The target is an Fe-S oxidoreductase from Nitrospirota: MKEKDFFIDMDDKTTISHSDEEDVISEEERAYIKKKIERLMEKGIFVVYGDESDEEKTVLFDPGCRKELCKAICCSFVFALTKKEVEKGIIKWNPKRPYFIAKDDDGYCPHLDRKSLQCKIWEDRPERCRKYDCRKDQNVWIDWKGNTINKDVFKHLPK

We start from this 65-residue minibinder: MKRIFEFEEYNPDKNFKEKVKLTIDEEDGNVTAEIEMIVKNFFHPETYKAVLKAKTFEELEEFLQ

Modelled complex:
């Protein structure tokens, strides 16, 4: 059974795990620490690369004939770029979260042509995109052969 | 002595949810801060970890500049 409420936004609180004999920290200390953590995140000091595969595989499938159904939703997926992809300098990434692939305000990759629903950098796609085969992704297609899209896949997009 | 701070933020502009865990470990007057980031987009959750080690909170603040 698939979890319908997978993203429950219930908690913006700081959780403190007390492990020993020390005094409980004050509310002022908690607020100070929280602000420091938020600043570290905002400055983007974390640097994360996606894993590189030793095998270069490209799925030889262009889903263009079904984009009216899927709306290129796979271009809304979030993942980190490999070091080679970052150094190549073609693929935009999030400067506040190096090196996750960039997203526009509509939740889609900036390299997606919104009119054609085709990737503007098709030949230079990240490895993650070249290896992705939506026909095998049951989160997107309930039944690929029957043209049955999972309508829930669109619910996470910004309004 | 080890203190753990966790907080969670939904990022609607980026179509994902972030959980951040900061572990502060104080030993012999030194502070080590490890920051772990878990990124969950709606359908393809992935976990990424970035670890930042600092000797003091002052050193951590240098990364804020």
């Amino acid at each position: 059974m698939k979890e319908k409420d997978f993203f429950i936004d219930m908690d913006d609180k700081t959780t403190i795990s007390h492990s020993d004999e020390e005094d409980v920290i004050s509310e002022e200390e908690r607020a100070y620490i929280k602000k420091k953590i938020e600043r570290l995140m905002e400055k983007g000091i974390f640097v994360v690369y996606g894993d590189e595969s030793d095998e270069e595989k490209t799925v030889l499938f262009d889903p263009g004939c079904r984009k009216e159904l899927c709306k290129a939703i796979c271009c809304s997926f979030v993942f980190a770029l490999t070091k080679k992809e970052v150094e190549k300098g073609i693929i935009k990434w999030n400067p506040k979260r190096p090196y996750f692939i960039a997203k526009d305000d509509d939740g889609y990759c900036p390299h997606l042509d919104r009119k054609s629903l085709q990737c503007k950098i098709w030949e230079d796609r990240p490895e993650r995109c070249r290896k992705y085969d939506c026909r095998k992704d049951q989160n997107v297609w309930i039944d690929w052969k029957g043209n049955t899209i999972n309508k829930d896949v669109f619910k996470h997009l910004p309004k | 002595m080890k203190r753990i701070f966790e907080f969670e933020e939904y990022n609607p502009d980026k179509n994902f949810k972030e959980k951040v865990k900061l572990t502060i470990d104080e030993e012999d007057g030194n502070v080590t801060a490890e920051i772990e980031m878990i990124v969950k987009n709606f359908f393809h959750p992935e976990t990424y970890k970035a670890v930042l080690k600092a000797k003091t909170f002052e050193e951590l603040e240098e990364f804020l500049q």

The site spans a target strand around K13 to I16, a helix mixing charged E29 and K36 with nonpolar I33, I37 and L40, and loops bearing aromatic F6, F7, F46 and F100. The binder has four strands and a helix, and initially cannot be placed reliably on the target. Every structure and binding effect here is computed, and would take experiments to confirm. Each trial makes replacements in the template, our best binder so far.

## Trial 1: Position 7

F7→D leaves predicted binding about the same. A ring in the first strand becomes a small acid, but neither version has a dependable pose to interpret. The starting design remains the template.

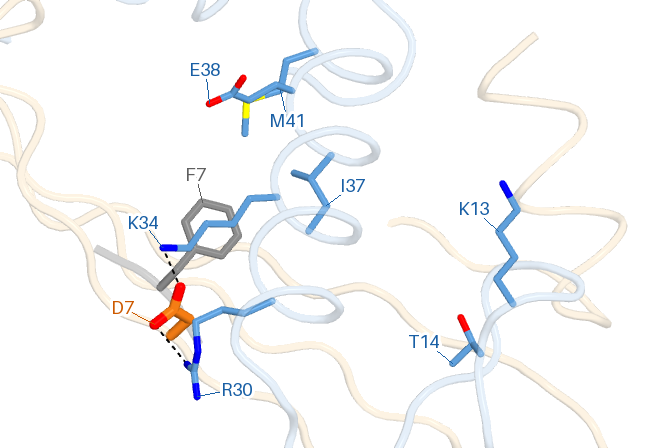
F7→D, with the old side chain gray, the new one orange, and target residues, including K34 and I37, blue. In every panel, a dashed line is a polar contact in that particular model; only those that persist from model to model count as bonds in the text.

## Trial 2: Position 61

E61→L makes little predicted difference. The helix trades a charge for a leucine that finds no consistent partner on the target, and we keep the template.

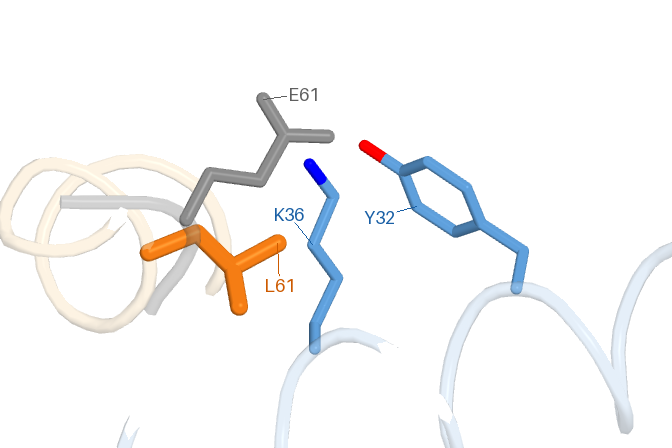
E61→L with target Y32 and K36.

## Trial 3: Positions 2, 16, 41 and 42

K2→T + F16→E + N41→S + F42→V is expected to hurt. Two aromatic rings go, from the second strand and a loop. Losing nonpolar surface may matter, but both poses are too uncertain to tell.

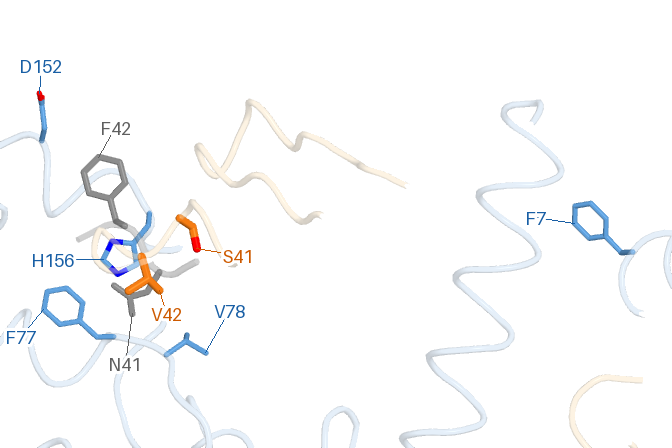
N41→S + F42→V with target F77, V78 and H156.

## Trial 4: Positions 2, 10, 41 and 48

K2→D + Y10→E + N41→I + Y48→V gives a predicted loss. The first strand becomes more acidic, a loop loses an amide and the fourth strand loses a ring. No reliable contacts explain the result.

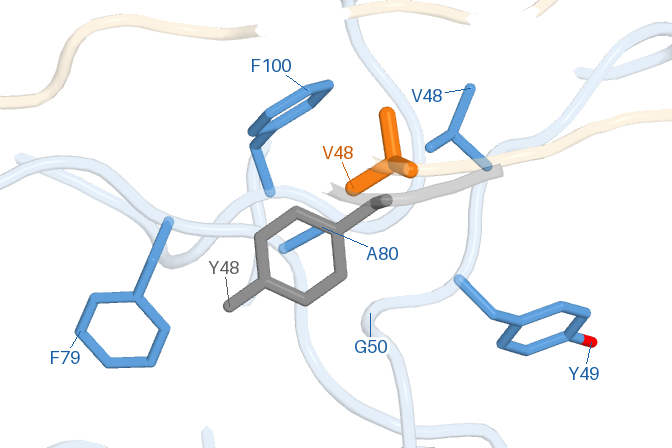
Y48→V with target V48, A80 and F100.

## Trial 5: Positions 18, 39, 42 and 46

With E18→K + V39→R + F42→K + E46→P, we get a predicted loss. The set adds considerable positive charge and puts proline, which lacks a backbone hydrogen-bond donor, into the fourth strand. Either could be costly, though the binder's placement remains unresolved.

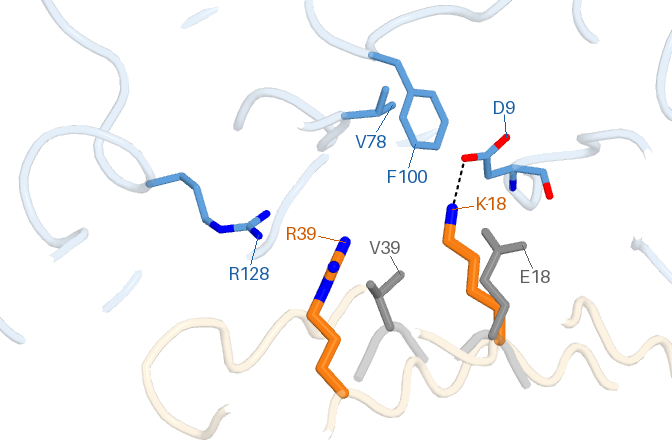
E18→K + V39→R with target V78, F100 and R128, the old binder overlaid on the new pose.

## Trial 6: Position 22

L22→M is predicted to be roughly neutral. Methionine keeps this second-strand position nonpolar while adding flexibility. No clear pose emerges, and the template stands.

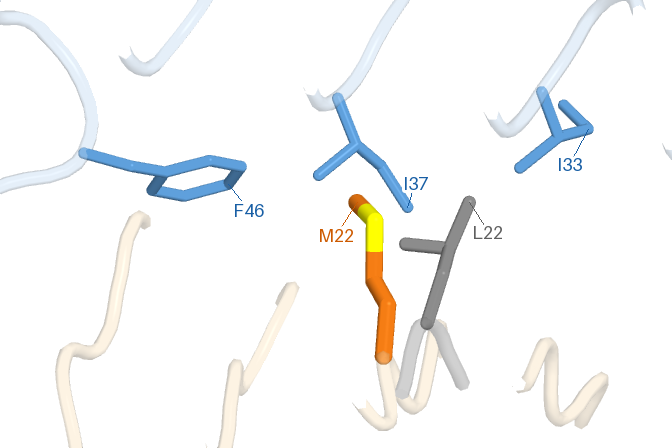
L22→M with target I33, I37 and F46.

## Trial 7: Positions 3, 6, 18 and 43

R3→K + E6→L + E18→N + F43→V is expected neither to help nor to hurt. The strands lose two acids and a loop loses a ring, without settling where the binder sits. We carry none forward.

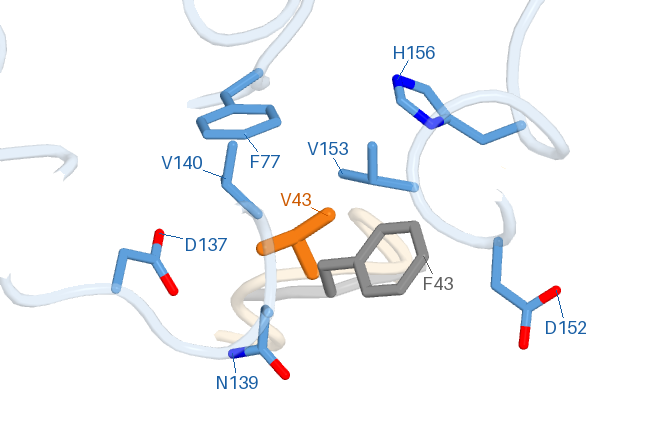
F43→V with target F77, N139 and V153.

## Trial 8: Positions 20, 35, 37 and 42

V20→L + I35→V + M37→D + F42→S brings a predicted loss. Two strand replacements are conservative, while the others make nonpolar positions polar. Aspartate in the third strand would be costly to bury, but we have no trustworthy pose to check that against.

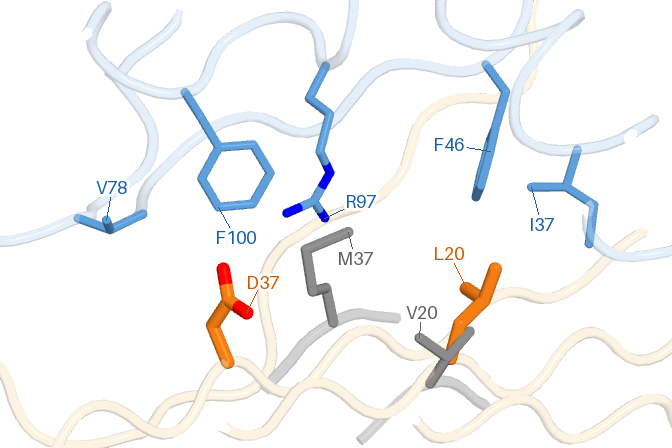
M37→D + V20→L with target I37, F46 and F100, the old binder overlaid on the new pose.

## Trial 9: Positions 18, 42, 43 and 46

E18→N + F42→M + F43→Q + E46→R is expected to hurt. Neighbouring loop rings disappear along with two strand acids. With placement still uncertain, the cause stays open, and the starting design is still our template.

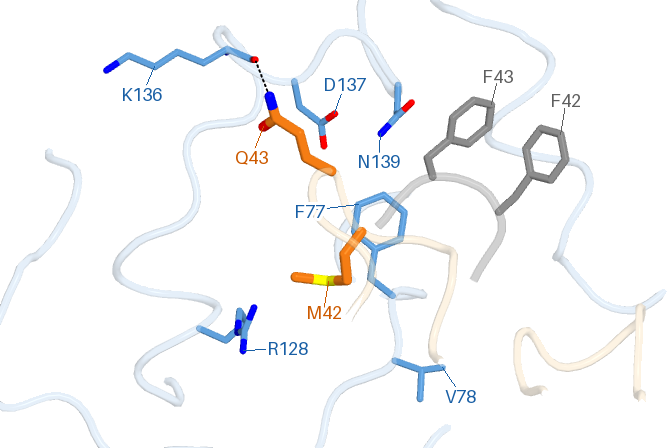
F43→Q + F42→M with target F77 and N139, the old binder overlaid on the new pose.

## Trial 10: Positions 9, 37, 43 and 60

E9→S + M37→V + F43→L + L60→F gives a predicted gain and becomes the template. We now have a pose to read. The binder's third-strand V37 rests against target F100, loop residue L43 meets target N139, and F60 in the helix lies on target I37 and L40. Binder S9 has no consistent partner.

A better nonpolar fit at separate patches plausibly settles the binder, though we cannot credit any single replacement.

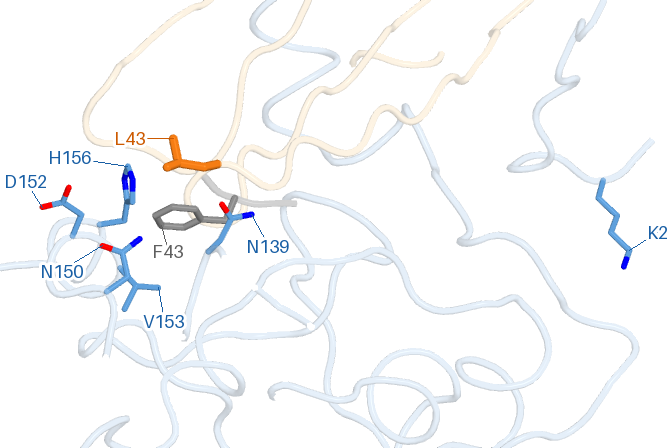
F43→L with target N139, V153 and H156.

## Trial 11: Positions 21, 22, 48 and 64

K21→L + L22→M + Y48→V + L64→E produces a predicted loss, and the pose becomes uncertain again. In the template, L22 touches target I37, while Y48 lies against target V48, A80 and F100 and hydrogen-bonds to the A80 backbone. Binder L64 nestles against target K36, R39 and L40.

Valine offers neither tyrosine's reach nor its hydroxyl, and glutamate is a poor substitute for leucine's nonpolar surface, so either may contribute.

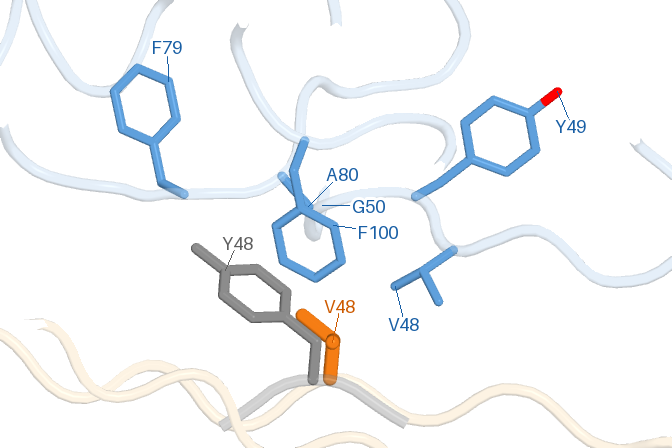
Y48→V with target V48, A80 and F100.

## Trial 12: Position 35

I35→L is expected to help, and we carry it forward. In the third strand, isoleucine touches target F46, whereas leucine reaches both F46 and M41. The pose shifts, bringing binder F5 against target E29 and taking binder F60 off target I37. The two side chains are the same size, so moving the branch outward probably gives a shape better suited to this nonpolar patch.

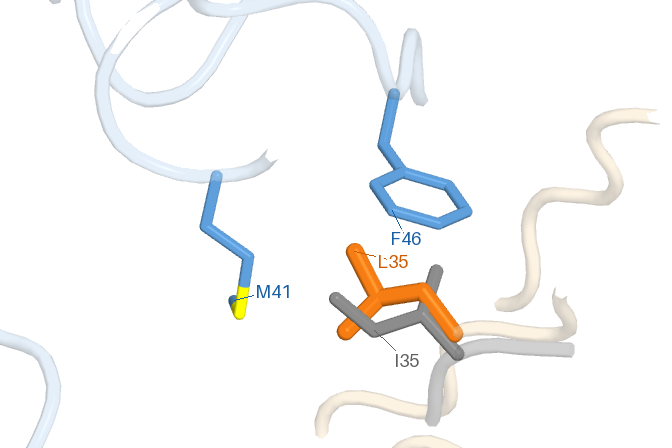
I35→L with target M41 and F46.

## Trial 13: Positions 5, 14, 19 and 44

F5→Y + K14→L + K19→Y + H44→N yields a large predicted gain, and all four enter the template. Binder Y5 keeps the old ring's contacts with target I25, E29 and I33, adds T14, and hydrogen-bonds to E29. Tyrosine seems suited to this border between nonpolar and charged surface.

In the binder's loop, L14 reaches target F6 and V78, where lysine had no lasting contact. Binder Y19 and N44, like their predecessors, have no steady partner. Elsewhere, binder V20 gains target F46 and binder L35 gains target V47 and V48, while binder E18 leaves target M41. Y5 and L14 are plausible contributors, but neither is tested alone.

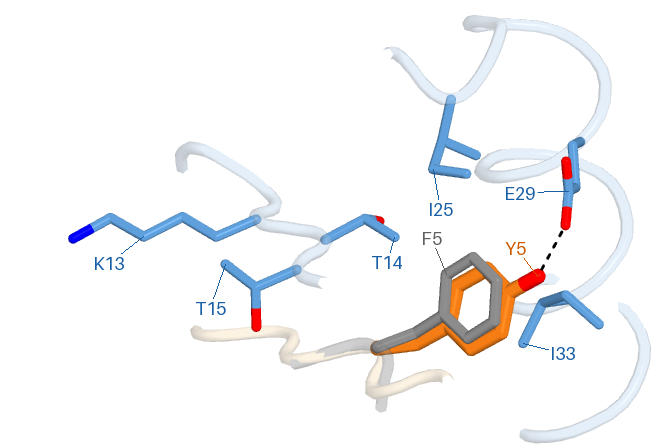
F5→Y with target T14, I25, E29 and I33.

## Trial 14: Positions 4, 18, 60 and 63

For I4→V + E18→V + F60→V + F63→L, the predicted loss is large, and no reliable pose remains. Binder E18 had touched target F7 and formed a salt bridge with target R97, which valine cannot make. The helix also gives up rings that rested on target L40 and I45. Both changes may matter. Binder I4 bonded to target T15 through its backbone, something valine could in principle preserve.

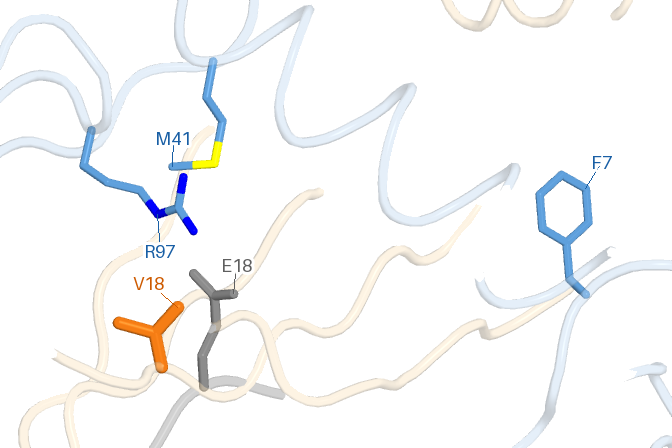
E18→V with target F7, M41 and R97.

## Trial 15: Position 13

D13→S is expected to hurt greatly. This loop aspartate only grazes target H156, and serine only grazes target N94 and K96, so local contacts do not explain the size.

The pose shifts, however. Binder R3 loses its salt bridge to target E29, and binder E18 and L35 lose target F7 and V47 respectively, although binder L14 gains target R97. Perhaps aspartate holds the loop in a shape that positions the rest.

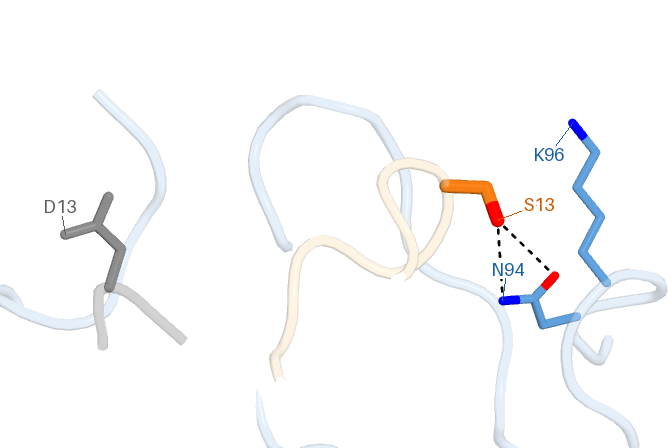
D13→S with target N94 and K96, the old binder overlaid on the new pose.

## Trial 16: Positions 14, 16, 20 and 37

L14→A + F16→L + V20→A + V37→L leads to a large predicted loss. The alanines merely brush the target, where binder L14 had met target F6 and V78, and binder V20 target I37 and F46. Position 16 keeps target F100 but trades F7 and V78 for R97, and position 37 stays on F100.

As the pose shifts, binder R3 and Y5 lose their bonds to target E29. The smaller side chains probably leave the nonpolar surface underfilled.

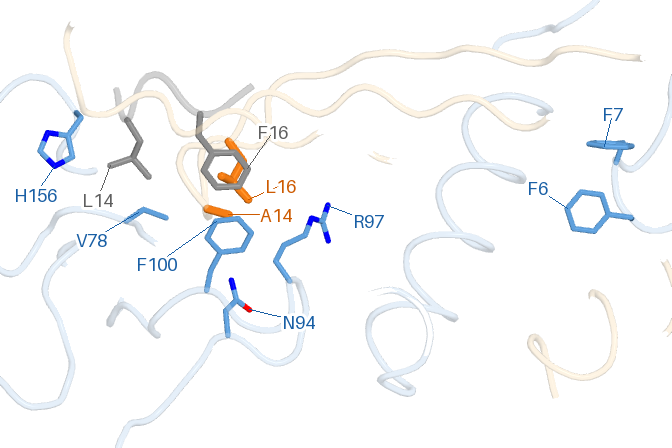
F16→L + L14→A with target F6, F7, V78 and F100.

## Trial 17: Positions 41, 42, 57 and 61

N41→A + F42→P + F57→I + E61→L is expected to hurt, and the binder adopts a different pose. In the loop, alanine still touches target V78 but loses asparagine's hydrogen bond to its backbone. Proline only skims target H156, where phenylalanine also reached F77, N139 and V153.

In the helix, position 57 loses marginal contacts and position 61 its salt bridge to target K36. E61→L alone changed little earlier, but on a template without a defined pose, so it may still matter here.

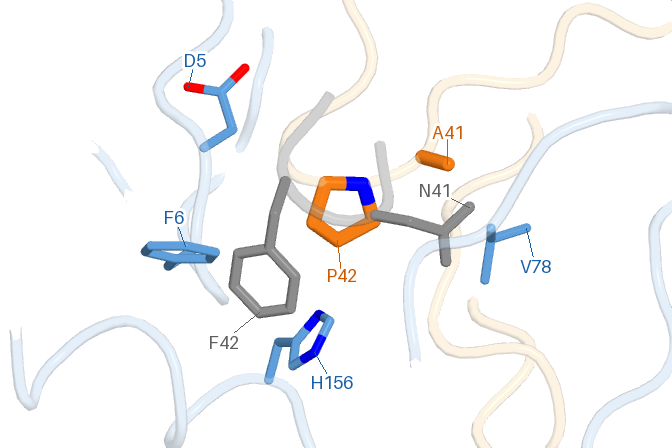
F42→P + N41→A with target V78 and H156, the old binder overlaid on the new pose.

## Trial 18: Positions 48, 52, 63 and 64

Y48→F + L52→F + F63→S + L64→R comes with a large predicted loss and a shifted pose. Binder F48 stays well packed but lacks the hydroxyl that bonded to the backbone of target A80. Position 52 keeps target F46 and exchanges I45 for V47.

In the helix, serine hardly reaches target I45, and arginine loses leucine's hold on target K36, R39 and L40, along with a backbone hydrogen bond to target K43. Positive charge probably suits that basic patch poorly, though its effect is not isolated.

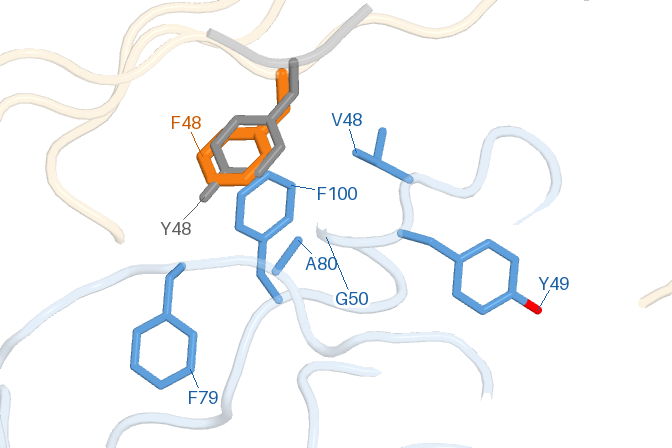
Y48→F with target V48, F79, A80 and F100.

## The design and the target's preferences

The best design is the template from trial 13, with a large predicted gain over the start and a confidently modelled interface: MKRIYEFESYNPDLNFKEYVKLTIDEEDGNVTAELEVIVKNFLNPETYKAVLKAKTFEEFEEFLQ

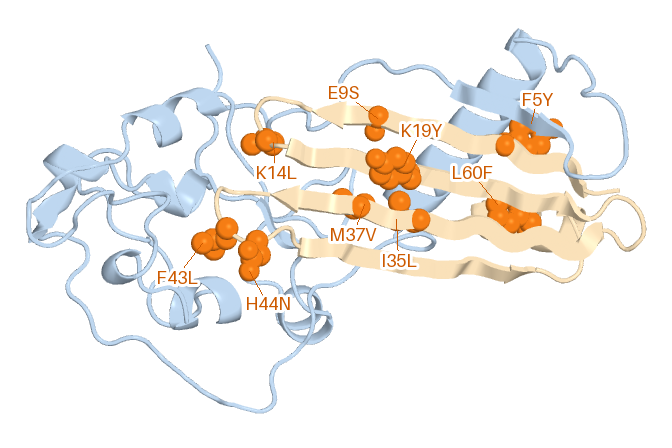
The whole final complex, with the target pale blue, the binder pale orange, and side chains that differ from the start as orange spheres.

The predictions favor a broad nonpolar face. On the binder, that means L14, F16 and V37 over the patch formed by target F6, F7, V78 and F100, with V20 and L35 on target F46. Bulky F60, F63 and L64 in the binder's helix cover the surface around target L40 and I45, and binder F42 supplies a ring against target F77.

Around that face, they favor matched polar partners. The binder's first strand pairs backbone to backbone with target K13, T15 and S17. Binder R3 and Y5 engage target E29, the acids E18 and E61 meet target R97 and K36, and the N41 amide and Y48 hydroxyl bond to the target backbone at V78 and A80.

Single replacements support leucine at binder position 35 and aspartate at 13, while the other preferences rest on modelled contacts and grouped replacements. The predictions argue against shrinking the nonpolar side chains, removing those polar partners, charging position 64, or assuming that a loop residue with little contact is free to change.